The target is bacterial cyclic pyranopterin monophosphate synthase.

Target sequence: MELTHLDGEGQAFMVDVGGKEMTERVAVAAALVKMKPETLELILAGNIKKGDVFASARIAGIMAAKRTPDLIPLCHPIPLTSAAVEVKPQKPDAVEIIVTVKCRYTTGVEMEALTAASVAALTIYDMCKAVDRGMEITCLRLLSKSGGRSGEYHRTETE

Starting minibinder: GDERMIRMLKDALRAIYKMAKDNPELQKEVEEALERIDKTTDAEAALEIFLDFLNKVDYDEMEKLRAIIAYFIR

Here is the predicted structure of the unmutated complex.
């Protein structure tokens, strides 16, 4: 018998998740924004008129992780314990986005991580499109997930 | 530079405080974030503090904050 909650009368307060436990769950997703080298230099020099590109992308990603059920119809709200968005230059011609989302819940957070990476990438595009309309958002993928009974996933370099 | 980023983040937090008049828990989180930002002159450290604050905002509150954050961060 899996005990999750009991009321004062001994009735099992079943967590109806088909045998899943409340566990810490972690998902890591990534995306890449390809651009002209000149565009990347403008970002690093702080010469994008709309503001700080990396800070804006990080803020947007965290907000998007929390708003995932508004965007993905089959996702339910999940109380996230952490959403971290890293935005790093990948010289000479790209910005790499890495998102780590954590929760303590009965379902994983891979959609929250993927959505955050997507919106962070779109924010970079939006802020820089006047300079480089040809930017490409690419390589949106799950890097890893852990914490559920279905096991862990870790992307390999060849995939 | 750094002063402008820090001022912008603090102004956003102050606006959120005013919006949260009926949410003492959120107001407390804002106060704690402002106190932490006051202890640094480094823009990246201030940004990390602001991102930590955003992580504490629940789903229902995040929608309310969007316009405030967009006004100050852009």
């Amino acid at each position: 018998m899996e005990l999750t909650h009991l009321d004062g009368e001994g009735q099992a307060f079943m967590v109806d998740v088909g045998g899943k436990e409340m566990t810490e769950r972690v998902a890591v997703a990534a995306a890449l924004v390809k651009m002209k080298p000149e565009t990347l230099e403008l970002i690093l020099a702080g010469n994008i008129k709309k503001g700080d590109v990396f800070a804006s992308a990080r803020i947007a990603g965290i907000m998007a992780a929390k708003r995932t059920p508004d965007l993905i119809p089959l996702c339910h709200p999940i109380p996230l314990t952490s959403a971290a968005v890293e935005v790093k230059p990948q010289k000479p011609d790209a910005v790499e986005i890495i998102v780590t989302v954590k929760c303590r819940y009965t379902t994983g957070v891979e959609m929250e991580a993927l959505t955050a990476a997507s919106v962070a990438a779109l924010t970079i595009y939006d802020m820089c499109k006047a300079v480089d309309r040809g930017m490409e958002i690419t390589c949106l993928r799950l890097l890893s997930k852990s914490g559920g009974r279905s096991g862990e996933y870790h992307r390999t370099e060849t995939e | 530079g750094d002063e402008r980023m820090i001022r912008m983040l603090k102004d956003a937090l102050r606006a959120i405080y005013k919006m949260a008049k009926d949410n003492p828990e959120l107001q407390k989180e804002v106060e704690e974030a402002l106190e932490r930002i006051d202890k640094t002159t480094d823009a990246e450290a201030a940004l990390e503090i602001f991102l930590d604050f955003l992580n504490k905002v629940d789903y229902d509150e995040m929608e309310k904050l969007r316009a405030i954050i967009a006004y100050f961060i852009r």

All structures and binding effects described here are predicted by computation rather than measured in a laboratory.

The first step mutates binder Leu51 to Glu and Met62 to Ile. Leu51, in helix 3, lies against target Arg58, Ile59 and Ile62; Met62, in helix 4, meets target Met63, Lys66 and Arg67. Predicted affinity is higher, and this design becomes the reference, the best so far and the basis for further mutations. Binder Ile62 keeps the methionine's partners, while Glu51 leaves target Ile59 and replaces binder Glu48 in a salt bridge with target Arg58. That pairing may help, but neither mutation is tested alone.

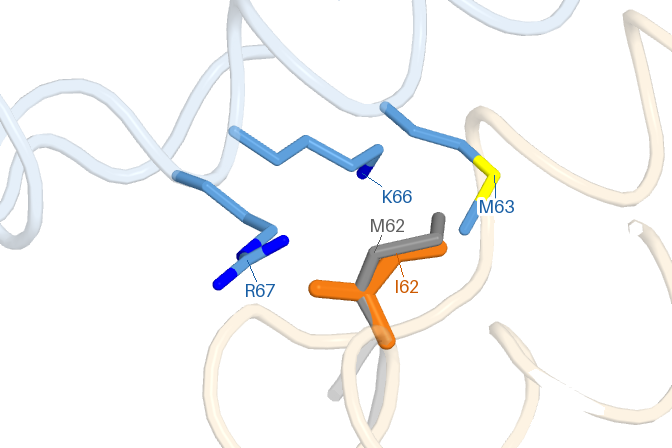
Binder Met62 to Ile beside target Met63, Lys66 and Arg67, with the old side chain gray, the new one orange and target residues blue. Dashes in these pictures mark polar contacts in a single prediction; the text goes by what most predictions agree on, which may be fewer bonds.

Next, binder Leu47 to His accompanies Ile69 to Leu. Leu47, in helix 3, contacts target Ala55, Arg58 and Ile59, while Ile69, in helix 4, touches target Met63. The pair ranks far lower and is discarded. Leu69 retains its contact, but His47 reaches only target Ala55, suggesting that a polar ring covers this patch poorly.

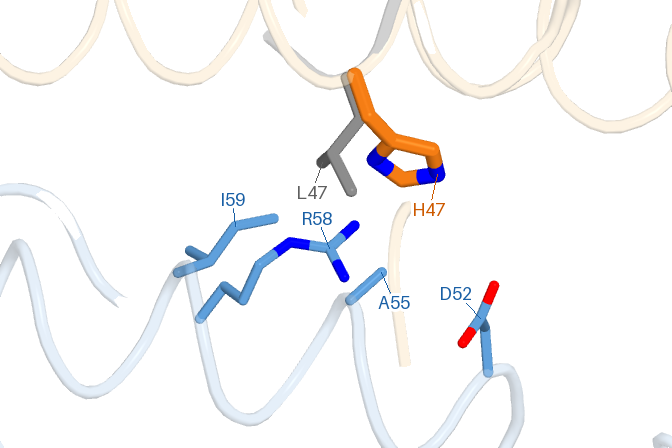
Binder Leu47 to His, with target Ala55, Arg58 and Ile59.

Binder Tyr59 to Ser removes a helix 4 ring that touches target Pro69 and Pro77 and hydrogen-bonds to target Asp70. The mutation is predicted to boost binding and joins the reference. Ser59 rests against target Lys66 instead. A small polar residue may suit the start of this helix, since the contacts alone do not explain the gain.

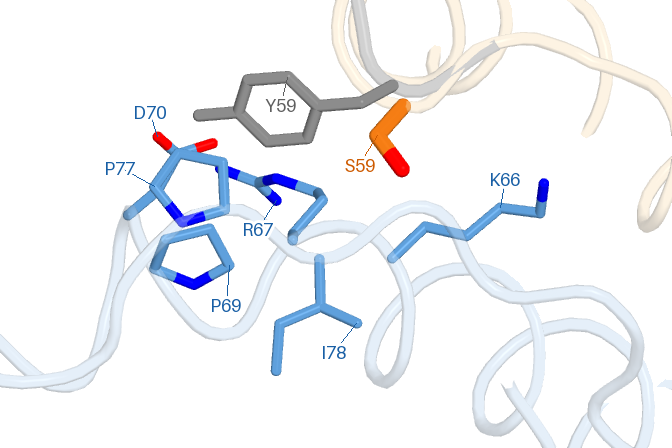
Binder Tyr59 to Ser, with target Lys66, Pro69, Asp70 and Pro77.

In helix 3, binder Glu44 to Asp shortens a side chain that forms a salt bridge with target Arg58. The result is inferior by the score, so Glu44 stays. Asp44 has no lasting target contact, probably because its charge sits one methylene too short.

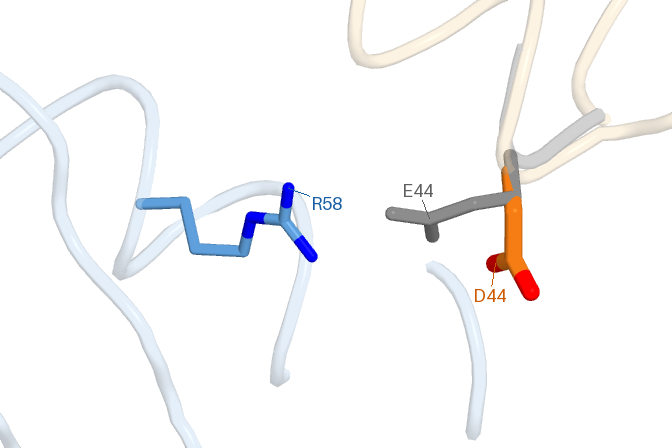
Binder Glu44 to Asp, with target Arg58.

Binder Ile37 to Ala trims a helix 2 residue lying outside the interface. Predicted affinity is essentially unchanged, and the reference stands. Ala37 also stays clear of the target, which likely explains the indifference.

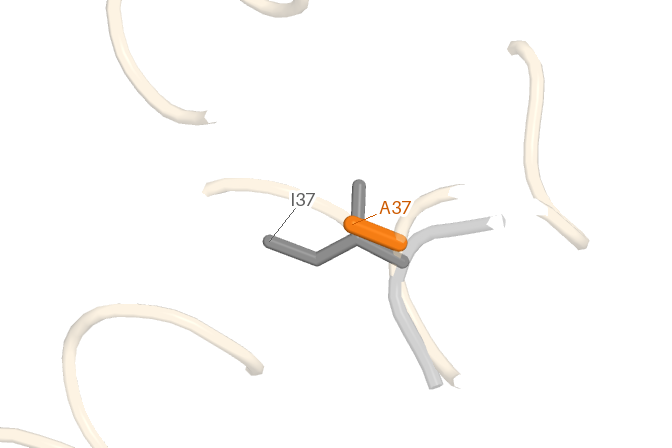
Binder Ile37 to Ala, with no target residue nearby.

The following step combines binder Leu47 to Val with Arg66 to Ile. Leu47 spans target Ala55, Arg58 and Ile59; Arg66, in helix 4, sits near the similarly charged target Arg67. Predicted affinity is much lower, and neither mutation is kept. Ile66 touches target Arg67, but binder Glu63 loses its salt bridge to that residue, and Val47 retains only target Ala55. Valine may be too short, although the two effects cannot be separated.

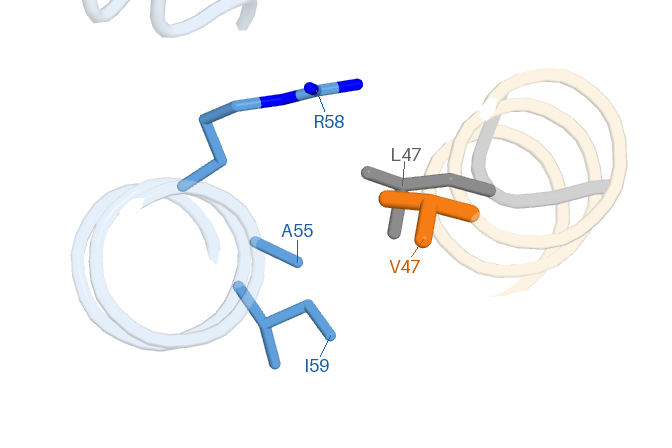
Binder Leu47 to Val, with target Ala55, Arg58 and Ile59.

Four binder mutations arrive together: Met8 to Gln, Glu63 to Pro, Arg66 to Gln and Arg74 to Gln. Met8, in helix 1, has no regular target partner. In helix 4, Glu63 pairs with target Arg67 while Arg66 brings a like charge near it, and the terminal Arg74 grazes target Lys50 and Gly51. The combination ranks higher and becomes the reference. Pro63 leans on target Arg67, Gln66 brushes target Met63 and Arg67, and contacts at the other two positions are unchanged. Relief of charge repulsion may outweigh the lost salt bridge, but no single mutation can be credited.

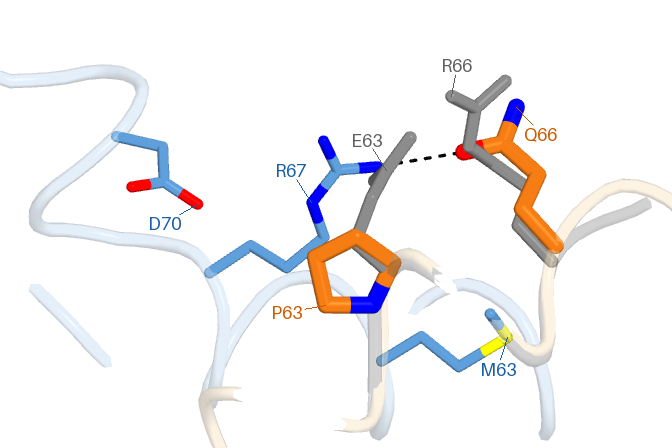
Binder Arg66 to Gln and Glu63 to Pro, with target Met63, Arg67 and Asp70.

Binder Leu47 to Val is now paired with Glu51 to Arg. Both original residues contact target Arg58, the leucine through packing and the glutamate also through a salt bridge. The variant is far inferior by the score and is dropped. No reliable bound arrangement emerges, so new contacts cannot be assigned. Reduced packing and repulsion from target Arg58 are plausible causes.

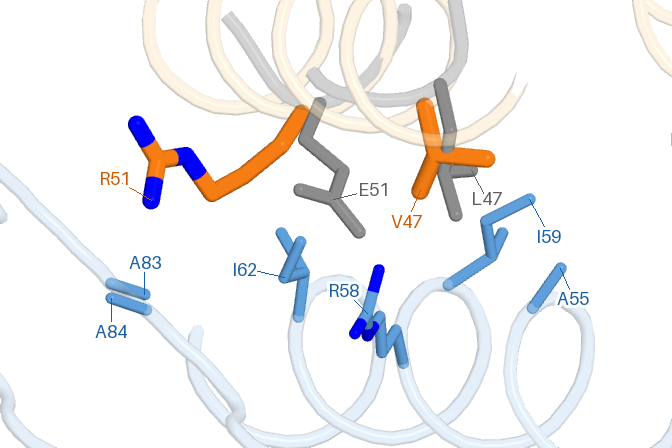
Binder Glu51 to Arg and Leu47 to Val, with target Ala55, Arg58, Ile59 and Ile62.

Another step changes binder Leu54 to Ala, Asn55 to Leu, Val57 to Gln and Ile73 to Asn. The first three, in helix 3 and the following loop, make backbone hydrogen bonds to target Lys66. Leu54 also touches target Ile59, Asn55 hydrogen-bonds to the backbone of target Ala83, and Ile73, in helix 4, skims target Ser56 and Ile59. This set is predicted to diminish binding sharply and is not retained. The binder cannot be placed with confidence, perhaps because nonpolar packing and a polar anchor are removed together.

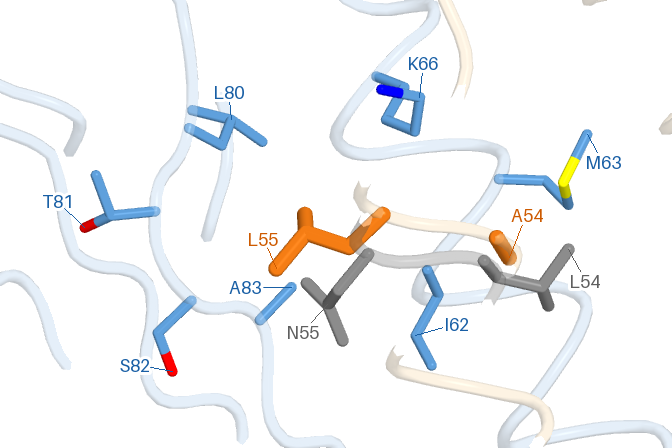
Binder Asn55 to Leu and Leu54 to Ala, with target Ile62, Lys66, Ser82 and Ala83.

Binder Asp38 to Ser alters helix 2 away from the interface, while Ile69 to Val shortens a neighbor of target Met63. The design ranks about level with the reference, which stays. Val69 preserves the contact, so the missing methyl group appears dispensable.

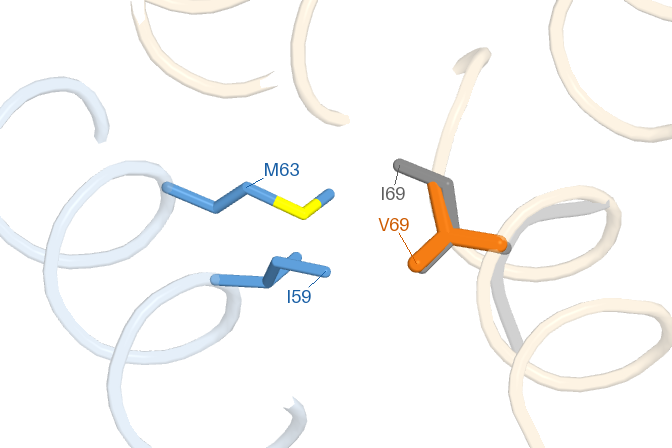
Binder Ile69 to Val, with target Ile59 and Met63.

Within helix 4, binder Ile62 to Leu comes with Ile73 to Arg. The former isoleucine meets target Met63, Lys66 and Arg67; the latter lightly touches target Ser56 and Ile59. Predicted affinity is far lower, and both isoleucines remain. Leu62 loses target Arg67, and Arg73 forms a salt bridge with target Asp126 but approaches the positive target Lys50. Binder Leu54 also loses its hydrogen bond to target Lys66. Altered packing, repulsion or both may outweigh the new bridge.

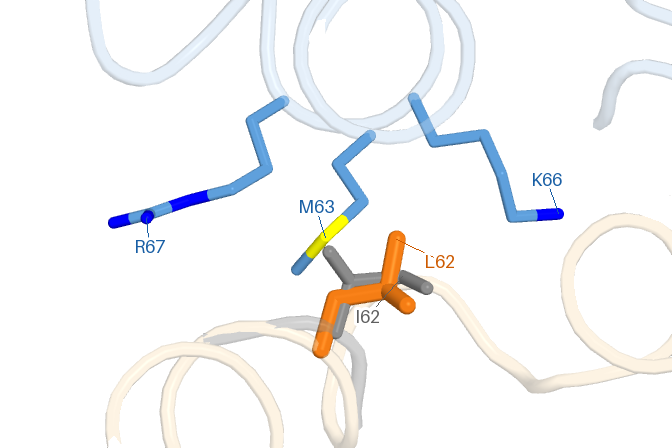
Binder Ile62 to Leu, with target Met63, Lys66 and Arg67.

Binder Lys10 to Glu, Val30 to Ala, Asp38 to Lys and Thr41 to Lys affect helices 1 and 2 and a loop, at sites with no persistent target contact. The ranking hardly moves, leaving the reference in place. None of the new residues engages the target either, so their charges probably matter little to the interface.

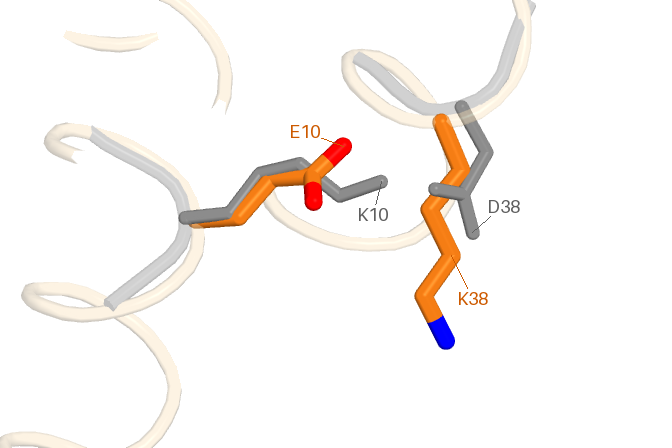
Binder Lys10 to Glu and Asp38 to Lys, with no target residue nearby.

In helix 3, binder Glu51 to Arg is combined with Lys56 to Gln. Glu51 pairs with target Arg58 and touches target Ile62, whereas Lys56 only grazes target Lys66. This design ranks much lower and is set aside. Arg51 contacts target Ile62 and Ala84 but abandons Arg58, and Gln56 has no stable partner. Charge reversal at the salt bridge is the likelier cause, though it is not isolated.

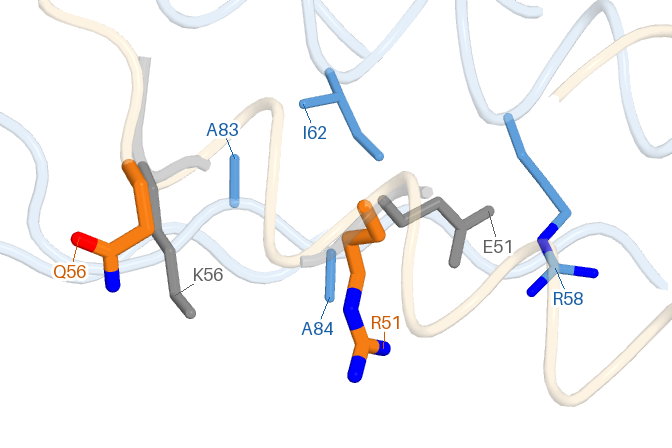
Binder Glu51 to Arg and Lys56 to Gln, with target Arg58, Ile62 and Ala84.

Binder Leu54 to Ala, made alone, shrinks the side chain lying against target Ile59. Predicted affinity is lower, so leucine is kept. Ala54 maintains the backbone hydrogen bond to target Lys66 but loses the packing, which suggests that the nonpolar contact has value of its own.

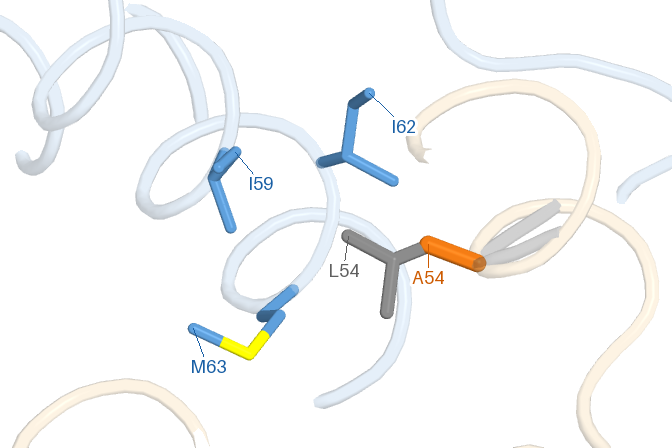
Binder Leu54 to Ala, with target Ile59, Ile62 and Met63.

Binder Leu54 to Phe gives the same neighbor of target Ile59 an aromatic ring. By the score, it is greatly inferior to the reference and is rejected. Phe54 keeps the backbone bond yet also loses target Ile59, and binder Asn55 no longer nestles against target Ala83. The ring probably fits poorly and disturbs its surroundings.

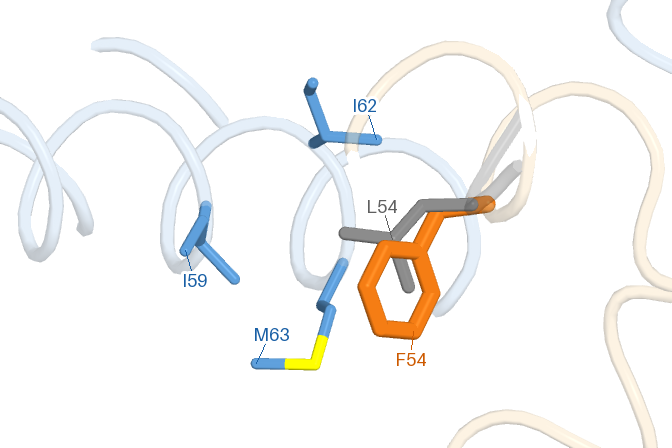
Binder Leu54 to Phe, with target Ile59, Ile62 and Met63.

Binder Glu51 to Asp shortens the acid that contacts target Arg58 and Ile62. The mutation is predicted to diminish binding and is not adopted. Asp51 retains both partners and the salt bridge, so the contacts offer no clear explanation; its geometry may be less favorable.

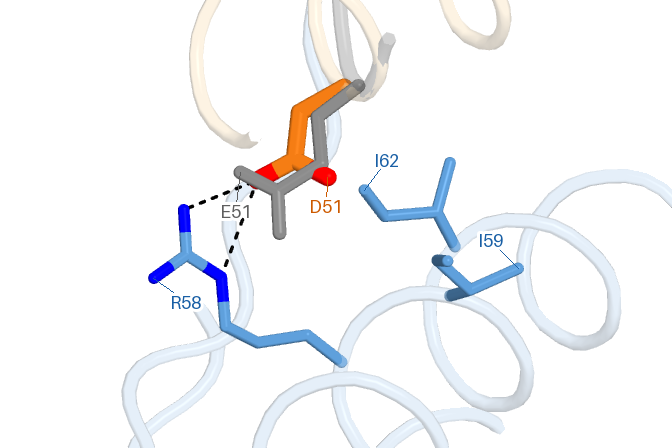
Binder Glu51 to Asp, with target Arg58, Ile59 and Ile62.

Binder Lys56 to Ala and Ile69 to Val reduce side chains that respectively brush target Lys66 and rest on target Met63. Predicted affinity is about the same, and the reference is unchanged. Both contacts survive, suggesting that these positions tolerate smaller residues.

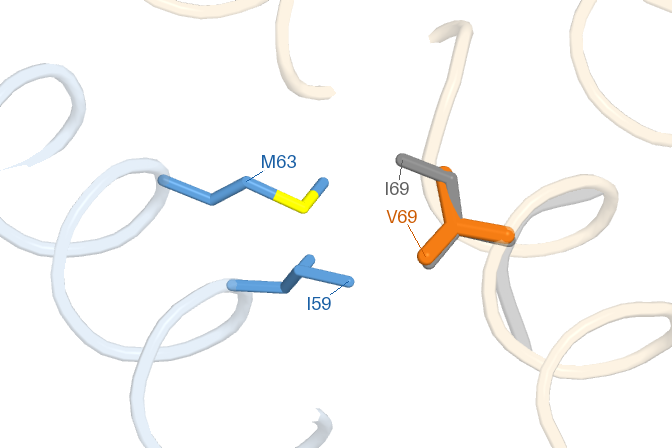
Binder Ile69 to Val, with target Ile59 and Met63.

The best design overall is the reference established in the seventh step. It carries Met8 to Gln, Leu51 to Glu, Tyr59 to Ser, Met62 to Ile, Glu63 to Pro, Arg66 to Gln and Arg74 to Gln. It ranks far higher than the start, and its interface is predicted with confidence.

Final minibinder: GDERMIRQLKDALRAIYKMAKDNPELQKEVEEALERIDKTTDAEAALEIFEDFLNKVDSDEIPKLQAIIAYFIQ

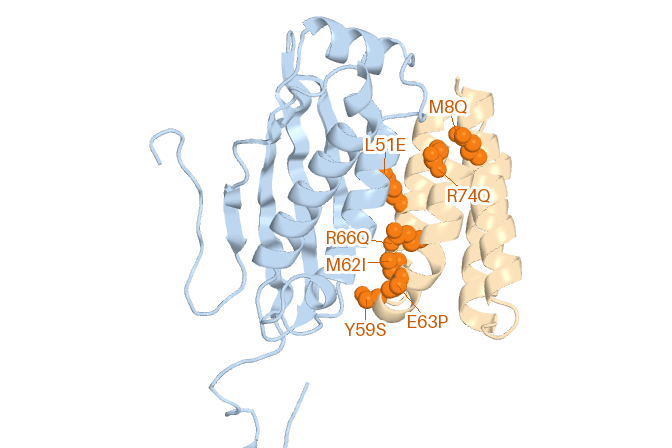
The final complex, with the target pale blue, the binder pale orange and side chains that differ from the start as orange spheres.

The predictions favor a binder that meets target Arg58 with glutamates at positions 44 and 51, and covers target Ile59 with Leu47, Phe50 and Leu54. In the model, backbone groups at binder positions 54, 55 and 57 hold target Lys66, while binder Asn55 bonds to target Ala83. Along target Met63, Lys66 and Arg67, the favored binder offers a small Ser59, aliphatic residues at 62 and 69, and uncharged Pro63 and Gln66, although only the serine's benefit is isolated. Binder changes to avoid are shorter acids at 44 or 51 and a tiny or aromatic residue at 54. Combined mutations also argue against His or Val at 47 and Arg at 51 or 73, whereas the changes confined to sites outside the interface make little predicted difference.